Mutating an antibody against a YjgF-like protein from Penicillium

The target, a YjgF-like protein from Penicillium: MSPNFPLRTRGFSSNGPKTLVTSVQTNEAYAPFAHYSQAIKAAGQVWLSGQIPADAEGNLIKGTMAEQTQAIIQNTEAILKASGTGLERVVKVVVYVKDADVMPEFASVYDAAFPHRPARSMVEVSKLPAGVDIQVDFIAVV

The starting antibody Fv: VH: QVQLVQSGAEVKKPGASVKVSCKAFGYDFTDYYIHWVRQAPGQGLEWVGWIYPGDGDTRYAQKFQGRVTMTRDTSISTAYMELSRLRSDDTAVYYCARSTVVQPYLLRSWGQGTMVTVSS VL: DIQMTQSPSSVSASVGDRVTIACQASQYFDGYLNWYQQRPGKAPQLLIYATSLLRSGVPSRFSGSGSGTDFTLTINSLQPEDFATYYCQQFDDGTWTFGGGTKLEIK

Computed backbone of the complex, before any changes:
């Protein structure tokens, strides 16, 4: 019987970091209501779930498009803060609206929050989650 | 402030029906779910179902399907739960609770509860 | 249907103690775990949602964690008002399921 077998791998665990993809969670924005995260961090970027005009407790913000836009920006800022970044680091925005005629009022709030002019698309759609009039996607860099 | 006020205690015989009310204050009654949850003496919580007062849509736990009816009267901001063919094991405190359309799975506001006693 | 098993069913502890309450799902579910606190004679109140998020006003001595089928509620440095029954709850495909509860009693 050999008295000494070298255990080359026994002292070396494969128990290092398992992923470059992490989820973001904060109680300063409404919690997910389906199988998704508020945001995902990967590859130096933050990918946010679609933001609707609701407060952190899930109450829909009923009111003007300006008030709804402010609620969306507030949620987005909270999620970005929890991600280690901020509104000034947003690089892509997709705006989904039920009626494109709301865009001037949306812009009256949006433009001040994003003076660096991230890349943006706008799409008019027939239906949005929870029956809202607007949803916005954001991507930022860390 | 959100408040849910329930009807008073009921004593019923087996085979009867009971109808519990839940009156809502401090919010737009038609925009939020109302759930019913019961608790037998000394036991845990059991979900009975929900109603959406805006359109009257309902969903019931399978255990109660065929015996429970949830209704509402939007003119007085009141939800109702009626349980028929009562048995002694229906003795419980019945709570109403509110959730949002965005987070329908979170019961953030609760009524004070209504004791229903079923005894011969 | 997913069953939620809480353990222990009861625990005696003193003010200042650390307590951990476990909740186990019978299978993986496609949602989040929530915790409710029920003080004697009162309705339940939401305590923790989305596994680890504290409801506004809940003291930081409460924490939730877990993944997969195994979840915990931890209370650091118990206070007199924390003696209550705690319920976990999950939501899956329109169905609400509560755990059997854990009664936390003063020693």
């Amino acid at each position: 019987m050999s008295p000494n077998f070298p255990l080359r791998t026994r002292g070396f665990s494969s128990n290092g970091p398992k992923t470059l993809v992490t989820s973001v969670q904060t109680n300063e924005a409404y919690a997910p209501f389906a199988h998704y995260s508020q945001a995902i961090k990967a590859a130096g970027q933050v990918w946010l779930s679609g933001q609707i005009p609701a407060d952190a407790e899930g109450n829909l913000i009923k009111g003007t498009m300006a008030e709804q836009t402010q609620a969306i920006i507030q949620n987005t800022e909270a999620i970005l803060k929890a991600s280690g970044t901020g509104l000034e680091r947003v690089v892509k925005v997709v705006v989904y609206v039920k009626d494109a005629d709301v865009m001037p009022e949306f812009a009256s709030v949006y433009d001040a929050a994003f003076p660096h002019r991230p890349a943006r698309s706008m799409v008019e759609v027939s239906k949005l989650p929870a029956g809202v009039d607007i949803q916005v996607d954001f991507i930022a860099v860390v | 402030q959100v408040q849910l006020v329930q009807s008073g205690a009921e004593v019923k015989k087996p085979g009867a029906s009971v109808k519990v009310s839940c009156k809502a204050f401090g919010y737009d009654f038609t925009d939020y779910y109302i759930h019913w949850v019961r608790q037998a003496p000394g036991q845990g919580l059991e979900w009975v179902g929900w109603i959406y007062p805006g359109d009257g849509d309902t969903r019931y736990a399978q255990k109660f399907q065929g015996r429970v009816t949830m209704t509402r009267d939007t003119s007085i901001s009141t939800a109702y739960m009626e349980l028929s063919r009562l048995r002694s094991d229906d003795t419980a405190v019945y709570y109403c609770a509110r959730s949002t359309v965005v987070q329908p799975y979170l019961l953030r506001s609760w009524g004070q509860g209504t004791m229903v006693t079923v005894s011969s | 249907d997913i069953q939620m098993t809480q353990s222990p069913s009861s625990v005696s502890a003193s003010v200042g103690d650390r307590v951990t309450i476990a909740c186990q799902a019978s299978q993986y579910f496609d949602g989040y775990l929530n915790w409710y606190q029920q003080r004697p004679g009162k309705a339940p109140q939401l305590l923790i949602y989305a596994t680890s998020l504290l409801r506004s006003g809940v003291p930081s001595r409460f924490s939730g964690s877990g993944s997969g089928t195994d979840f915990t509620l931890t209370i650091n440095s118990l206070q007199p008002e924390d003696f209550a029954t705690y319920y976990c709850q999950q939501f899956d495909d329109g169905t609400w399921t509560f755990g059997g509860g854990t009664k936390l009693e003063i020693k």

HC and LC mark the antibody's heavy and light chains, each numbered sequentially rather than by an antibody scheme. All structures and outcomes here are predictions, and real binding may differ.

The site lies on the target's loops. HC Val102, in CDR-H3, rests in a largely hydrophobic patch formed by target Tyr30, Phe33, Ile52, Gly58 and Leu60. Other HC residues meet the polar side chains of target Glu57, Asn59 and Lys62, while the LC lies along the target stretch from Gln25 to Tyr36. Each round mutates the baseline, the best design so far.

Round 1 tries HC Val102His + HC Gln103Asn + LC Tyr49His. The valine occupies the hydrophobic patch, the glutamine touches target Gly58, and the tyrosine, a framework residue, lies against target Ala31. The variant comes out far behind the starting design in the prediction. It cannot be placed reliably on the target. A polar histidine may suit the patch poorly, but any of the three mutations could be responsible.

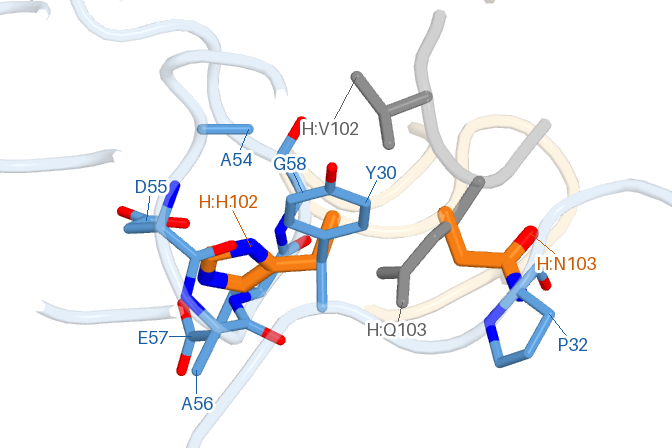
HC Val102His + HC Gln103Asn laid onto the earlier design's pose, with old side chains gray, new ones orange, and target residues including Tyr30, Pro32 and Gly58 blue. Each close-up shows one of several predicted models, with close polar atoms joined by dashes; the text counts only contacts that most of the models share.

Round 2 makes HC Arg108Met in CDR-H3, where the arginine lies against target Glu57 and hydrogen bonds to its backbone. The prediction puts this far behind the baseline. No dependable binding arrangement emerges. Methionine is long but has neither a positive charge nor a side-chain hydrogen bond donor, which probably matters beside an acidic residue.

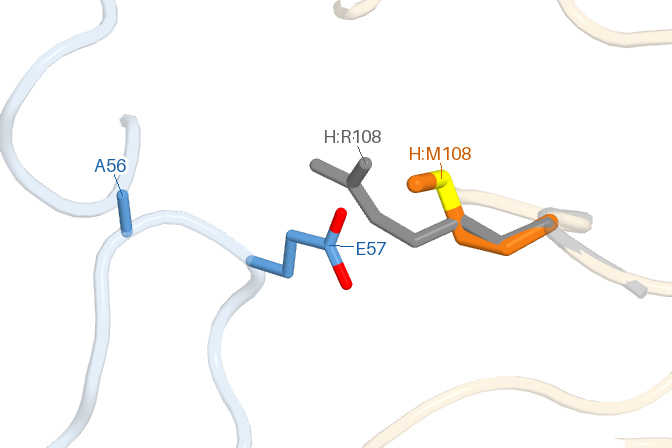
HC Arg108Met with target Ala56 and Glu57.

Round 3 tests LC Trp96Leu, at a CDR-L3 position with no lasting target contact. It comes out ahead and becomes the baseline. Leucine makes no lasting contact either, so the contacts do not explain the gain. This position commonly packs against the HC, and a smaller side chain might let CDR-H3 settle differently.

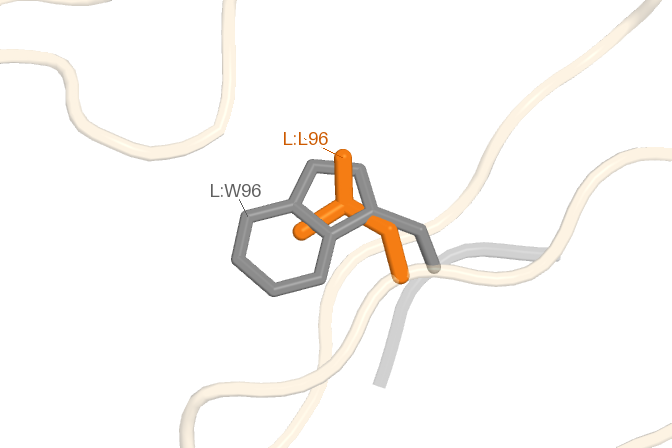
LC Trp96Leu, with no target residue close enough to draw.

Round 4 combines HC Val102Ala + LC Tyr49Phe. In this baseline the valine touches target Tyr30, Phe33, Gly58 and Leu60, and the tyrosine touches target Ala31. The pair falls far behind in the prediction, and its position on the target is uncertain. Alanine plausibly leaves the hydrophobic patch underfilled, although the loss of the tyrosine hydroxyl is not tested separately.

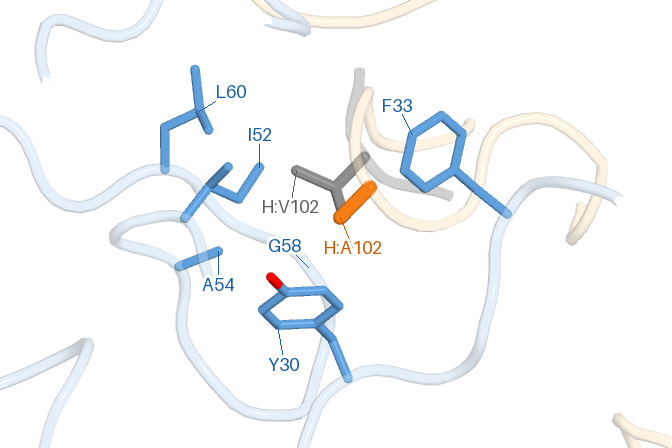
HC Val102Ala among target Tyr30, Phe33, Ile52, Gly58 and Leu60.

Round 5 introduces HC Pro104Ile + HC Tyr105Phe + LC Gly94Asp. The proline grazes target Phe33, while the tyrosine leans on that ring and hydrogen bonds to the backbone of target Pro32. The glycine has no persistent contact. This variant lands far behind the baseline. None of the new residues keeps hold of the target. Proline restricts a backbone and glycine frees it, so replacing both may reshape CDR-H3 and CDR-L3.

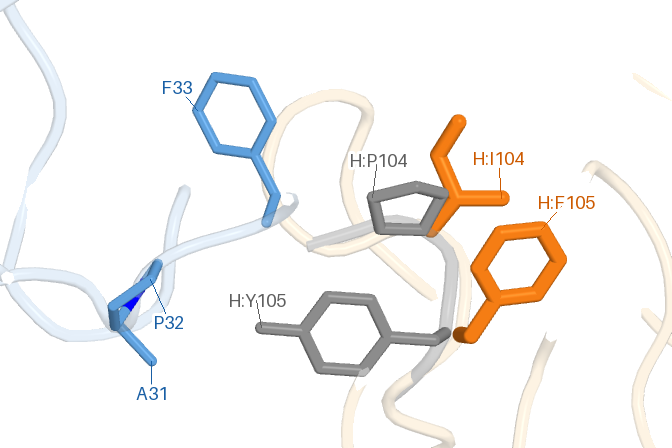
HC Pro104Ile + HC Tyr105Phe beside target Ala31, Pro32 and Phe33.

Round 6 tries HC Pro104Phe + HC Tyr105Met + LC Tyr28Gln. The HC residues start with the same contacts as in round 5, and LC Tyr28, in CDR-L1, brushes target His35. The prediction leaves the variant far behind. Of the new residues, only methionine holds a contact, with target Phe33. Elsewhere CDR-H3 gains contacts with target Ile52, Glu57 and Ala130, while LC Leu53 loses target Thr26. These scattered changes suggest a shifted fit, and show that added contacts need not improve a design.

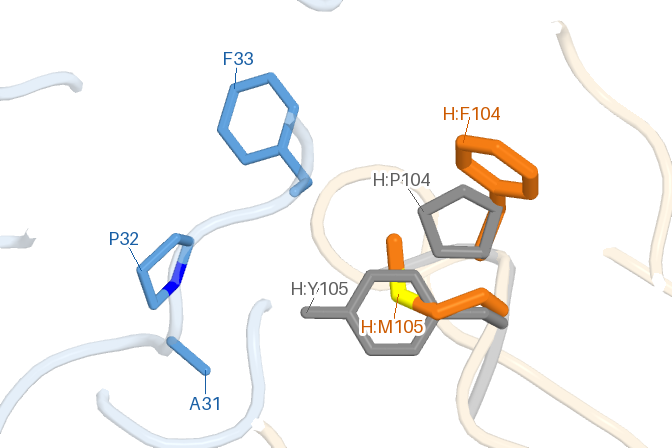
HC Pro104Phe + HC Tyr105Met beside target Ala31, Pro32 and Phe33.

Round 7 pairs HC Val102Ile + LC Tyr28Val, changing the valine in the hydrophobic patch and the tyrosine that brushes target His35. The pair comes out ahead in the prediction, and both mutations join the baseline. Isoleucine keeps target Tyr30, Phe33 and Gly58 and reaches Ile52 in place of Leu60, while LC Val28 has no stable contact. The extra carbon of isoleucine may fill the patch better, though this round cannot divide the credit.

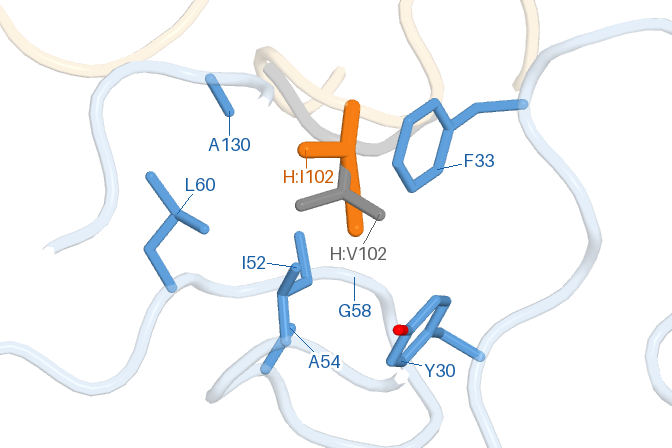
HC Val102Ile among target Tyr30, Phe33, Ile52, Gly58 and Leu60.

Round 8 makes LC Ser52Arg in CDR-L2, where the serine hydrogen bonds to target Gln25. The result is about level with the baseline, so serine stays. Arginine preserves the hydrogen bond and also lies against the glutamine. The added contact may be too slight to repay the cost of ordering a long, flexible side chain.

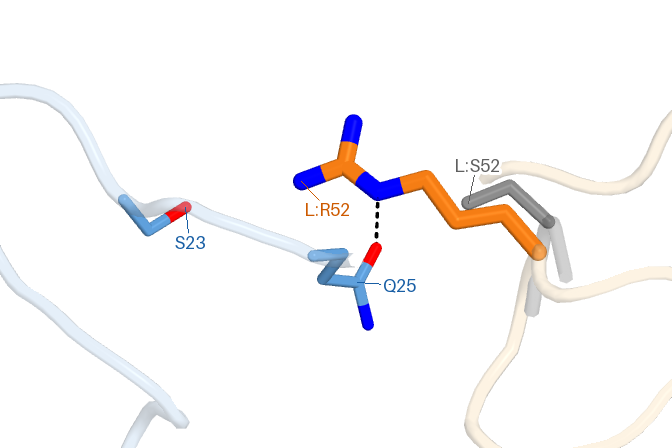
LC Ser52Arg with target Ser23 and Gln25.

Round 9 tests LC Tyr49Asp, replacing the ring that rests on target Ala31. It comes out far behind. Aspartate only skims the alanine, although HC Ile102 picks up target Leu60, and LC Tyr32 picks up target Phe33 and Ala34. One likely cost is a negative charge partly shielded from water beside a nonpolar residue.

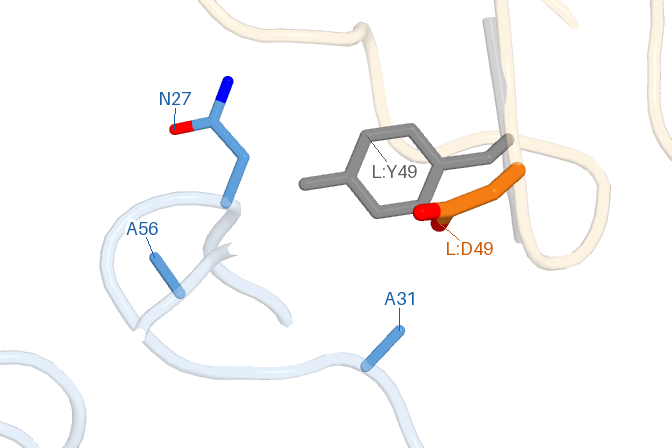
LC Tyr49Asp with target Asn27, Ala31 and Ala56.

Round 10 applies HC Arg108Met to the current baseline, where the arginine still touches target Glu57 and bonds to its backbone. Once more the prediction places the mutation far behind. Methionine stays against the glutamate without the hydrogen bond, LC Tyr32 loses its packing against target Pro32, and LC Ser52 loses its bond to target Gln25. The same result in two backgrounds suggests that bulk cannot replace arginine's charged, polar tip.

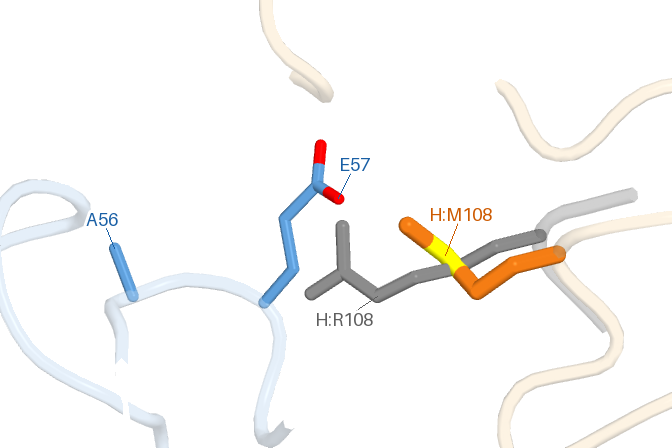
HC Arg108Met next to target Ala56 and Glu57.

Round 11 combines HC Asp57Lys + HC Tyr105Asp + LC Thr95Ile. Of the old residues, only the tyrosine engages the target, through its hydrogen bond to the Pro32 backbone. The variant moves ahead in the prediction, and all three mutations are carried forward. None of the new residues makes a lasting contact, and LC Asp30 lets go of target His35. The contacts leave the gain unexplained, but the lost interactions appear dispensable in this combination.

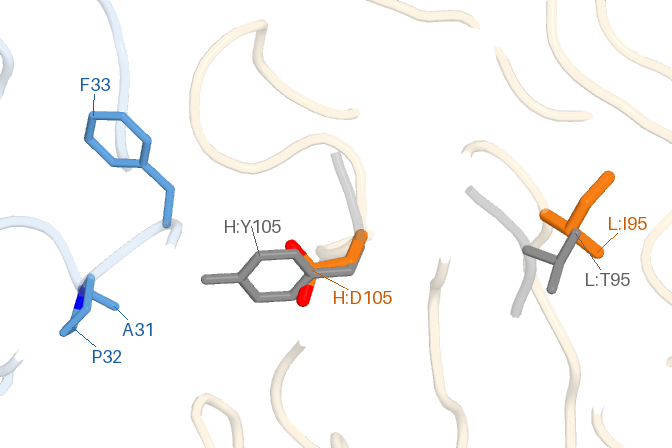
HC Tyr105Asp + LC Thr95Ile with target Ala31, Pro32 and Phe33.

Round 12 tries HC Asp31Glu + HC Ile102Val. The aspartate, in CDR-H1, forms a salt bridge with target Lys62, and the isoleucine touches target Tyr30, Phe33, Ile52 and Gly58. This pair comes out behind the baseline. Glutamate keeps the salt bridge, and valine touches the same patch residues plus Leu60. Contacts appear elsewhere with target Gly58 and His35, but the LC Leu54 backbone loses its hydrogen bond to target Asn27. Either a looser fit of valine or the longer reach of glutamate could be the cause.

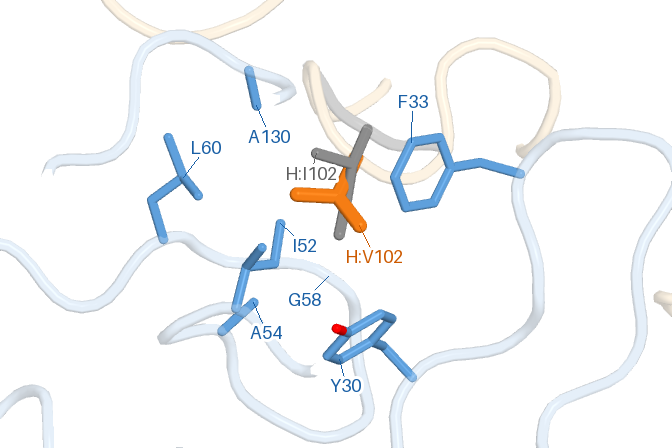
HC Ile102Val among target Tyr30, Phe33, Ile52, Gly58 and Leu60.

Round 13 makes HC Pro104Val, at a position that now has no consistent target contact. The prediction is essentially a tie, and proline is retained. The new valine also stays clear, while HC Val101 gains a contact with target Leu60. Proline seems unnecessary in this baseline, which cautions against blaming its loss alone for rounds 5 and 6.

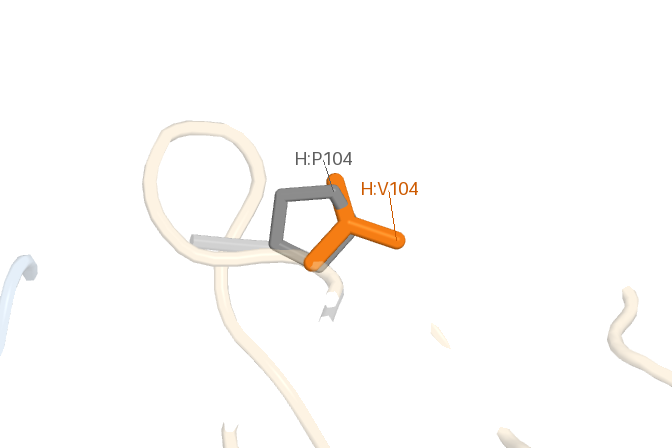
HC Pro104Val, with no target residue near enough to show.

Round 14 introduces HC Thr100Leu + LC Leu53Asp. The threonine sits against target Gly58 and hydrogen bonds to its backbone, and the leucine covers target Gln25 and Thr26. The variant drops far behind, with no trustworthy placement on the target. A leucine side chain cannot hydrogen bond as threonine does, and aspartate puts a charge where a nonpolar group was packed. Either change could disrupt the interface.

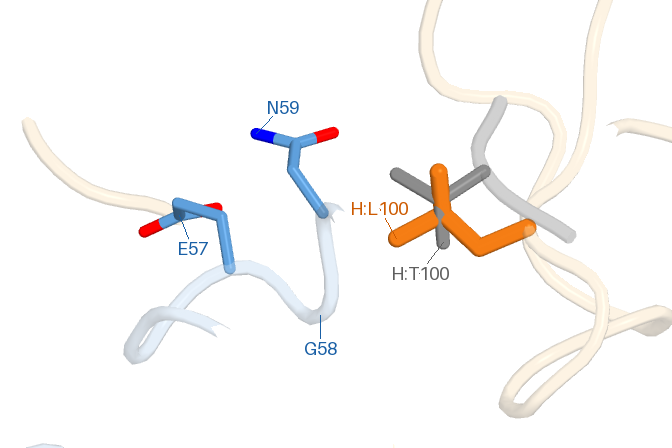
HC Thr100Leu with target Glu57, Gly58 and Asn59.

Round 15 tests HC Ile102Val + LC Val28Tyr, reversing round 7. The isoleucine sits in the hydrophobic patch, and LC Val28 has no regular contact. The reversal comes out behind in the prediction. HC Val102 adds target Leu60 to the same patch contacts, and the tyrosine again brushes target His35. HC Val101 gains target Ala130, while HC Gln103 trades its hydrogen bond to the target Ala31 backbone for contact with target Gly58. Together with rounds 7 and 12, this points toward isoleucine at HC 102, although that position is never changed alone.

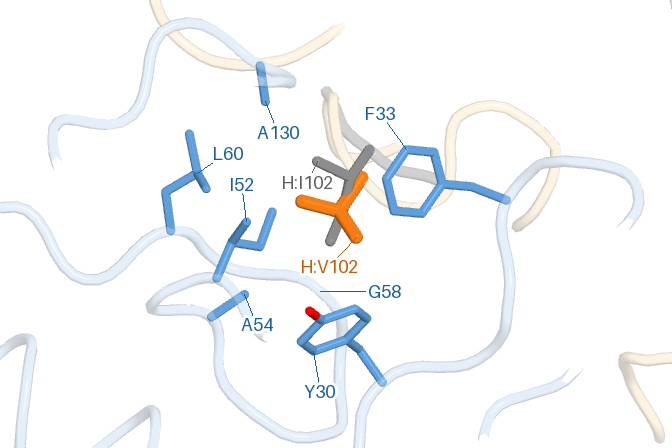
HC Ile102Val with target Tyr30, Phe33, Ile52, Leu60 and Ala130.

Round 16 makes LC Tyr49Pro, where the tyrosine still rests on target Ala31. It comes out roughly even, and the baseline stands. Proline gives up that contact, while HC Val101 and HC Ile102 reach target Leu60 and HC Arg108 gains a hydrogen bond to the target Glu57 backbone. These gains may compensate. Since the ring can go, the setback in round 9 more likely reflects the arrival of aspartate than the loss of tyrosine.

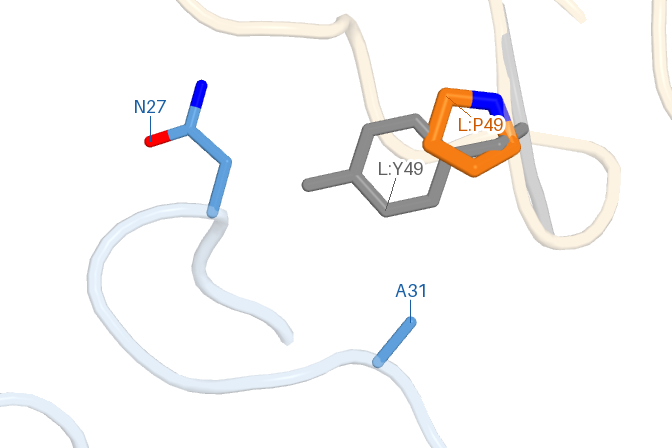
LC Tyr49Pro with target Asn27 and Ala31.

The best design overall is the one from round 11, which comes out far ahead of the start in the prediction. It carries HC Asp57Lys + HC Val102Ile + HC Tyr105Asp + LC Tyr28Val + LC Thr95Ile + LC Trp96Leu, and its interface is modelled with confidence.

Its sequence: VH: QVQLVQSGAEVKKPGASVKVSCKAFGYDFTDYYIHWVRQAPGQGLEWVGWIYPGDGKTRYAQKFQGRVTMTRDTSISTAYMELSRLRSDDTAVYYCARSTVIQPDLLRSWGQGTMVTVSS VL: DIQMTQSPSSVSASVGDRVTIACQASQVFDGYLNWYQQRPGKAPQLLIYATSLLRSGVPSRFSGSGSGTDFTLTINSLQPEDFATYYCQQFDDGILTFGGGTKLEIK

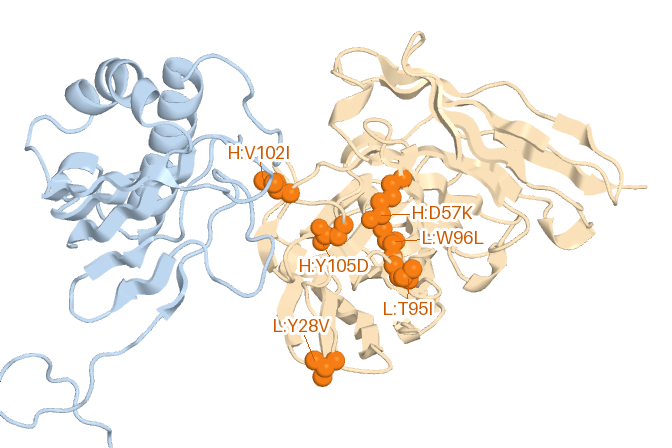
The whole final complex, with the target pale blue, the antibody pale orange, and side chains that differ from the start as orange spheres.

Against this target, the predictions favor a branched hydrophobic residue at HC 102, preferably isoleucine, to fill the patch of target Tyr30, Phe33, Ile52 and Gly58. They also favor arginine at HC 108 beside target Glu57, probably for its charge. Polar contacts surround the patch in the best design: HC Thr100 and HC Gln103 bond to the backbone of target Gly58 and Ala31 respectively, HC Tyr32 bonds to target Asn59, and the acidic HC Asp31 pairs with target Lys62.

On the LC, the favored design sets Tyr32 against target Pro32 and the Tyr36 backbone, a nonpolar Leu53 over target Gln25 and Thr26, and the Leu54 backbone against target Asn27. LC 52 can bond to target Gln25 with serine or arginine, and LC 49 accepts tyrosine or proline. Leucine is preferred to tryptophan at LC 96, even without a direct contact.

The predictions argue most clearly against aspartate at LC 49 and methionine at HC 108. Alanine or histidine at HC 102, leucine at HC 100 and aspartate at LC 53 are also best avoided, though that evidence comes only from combined mutations.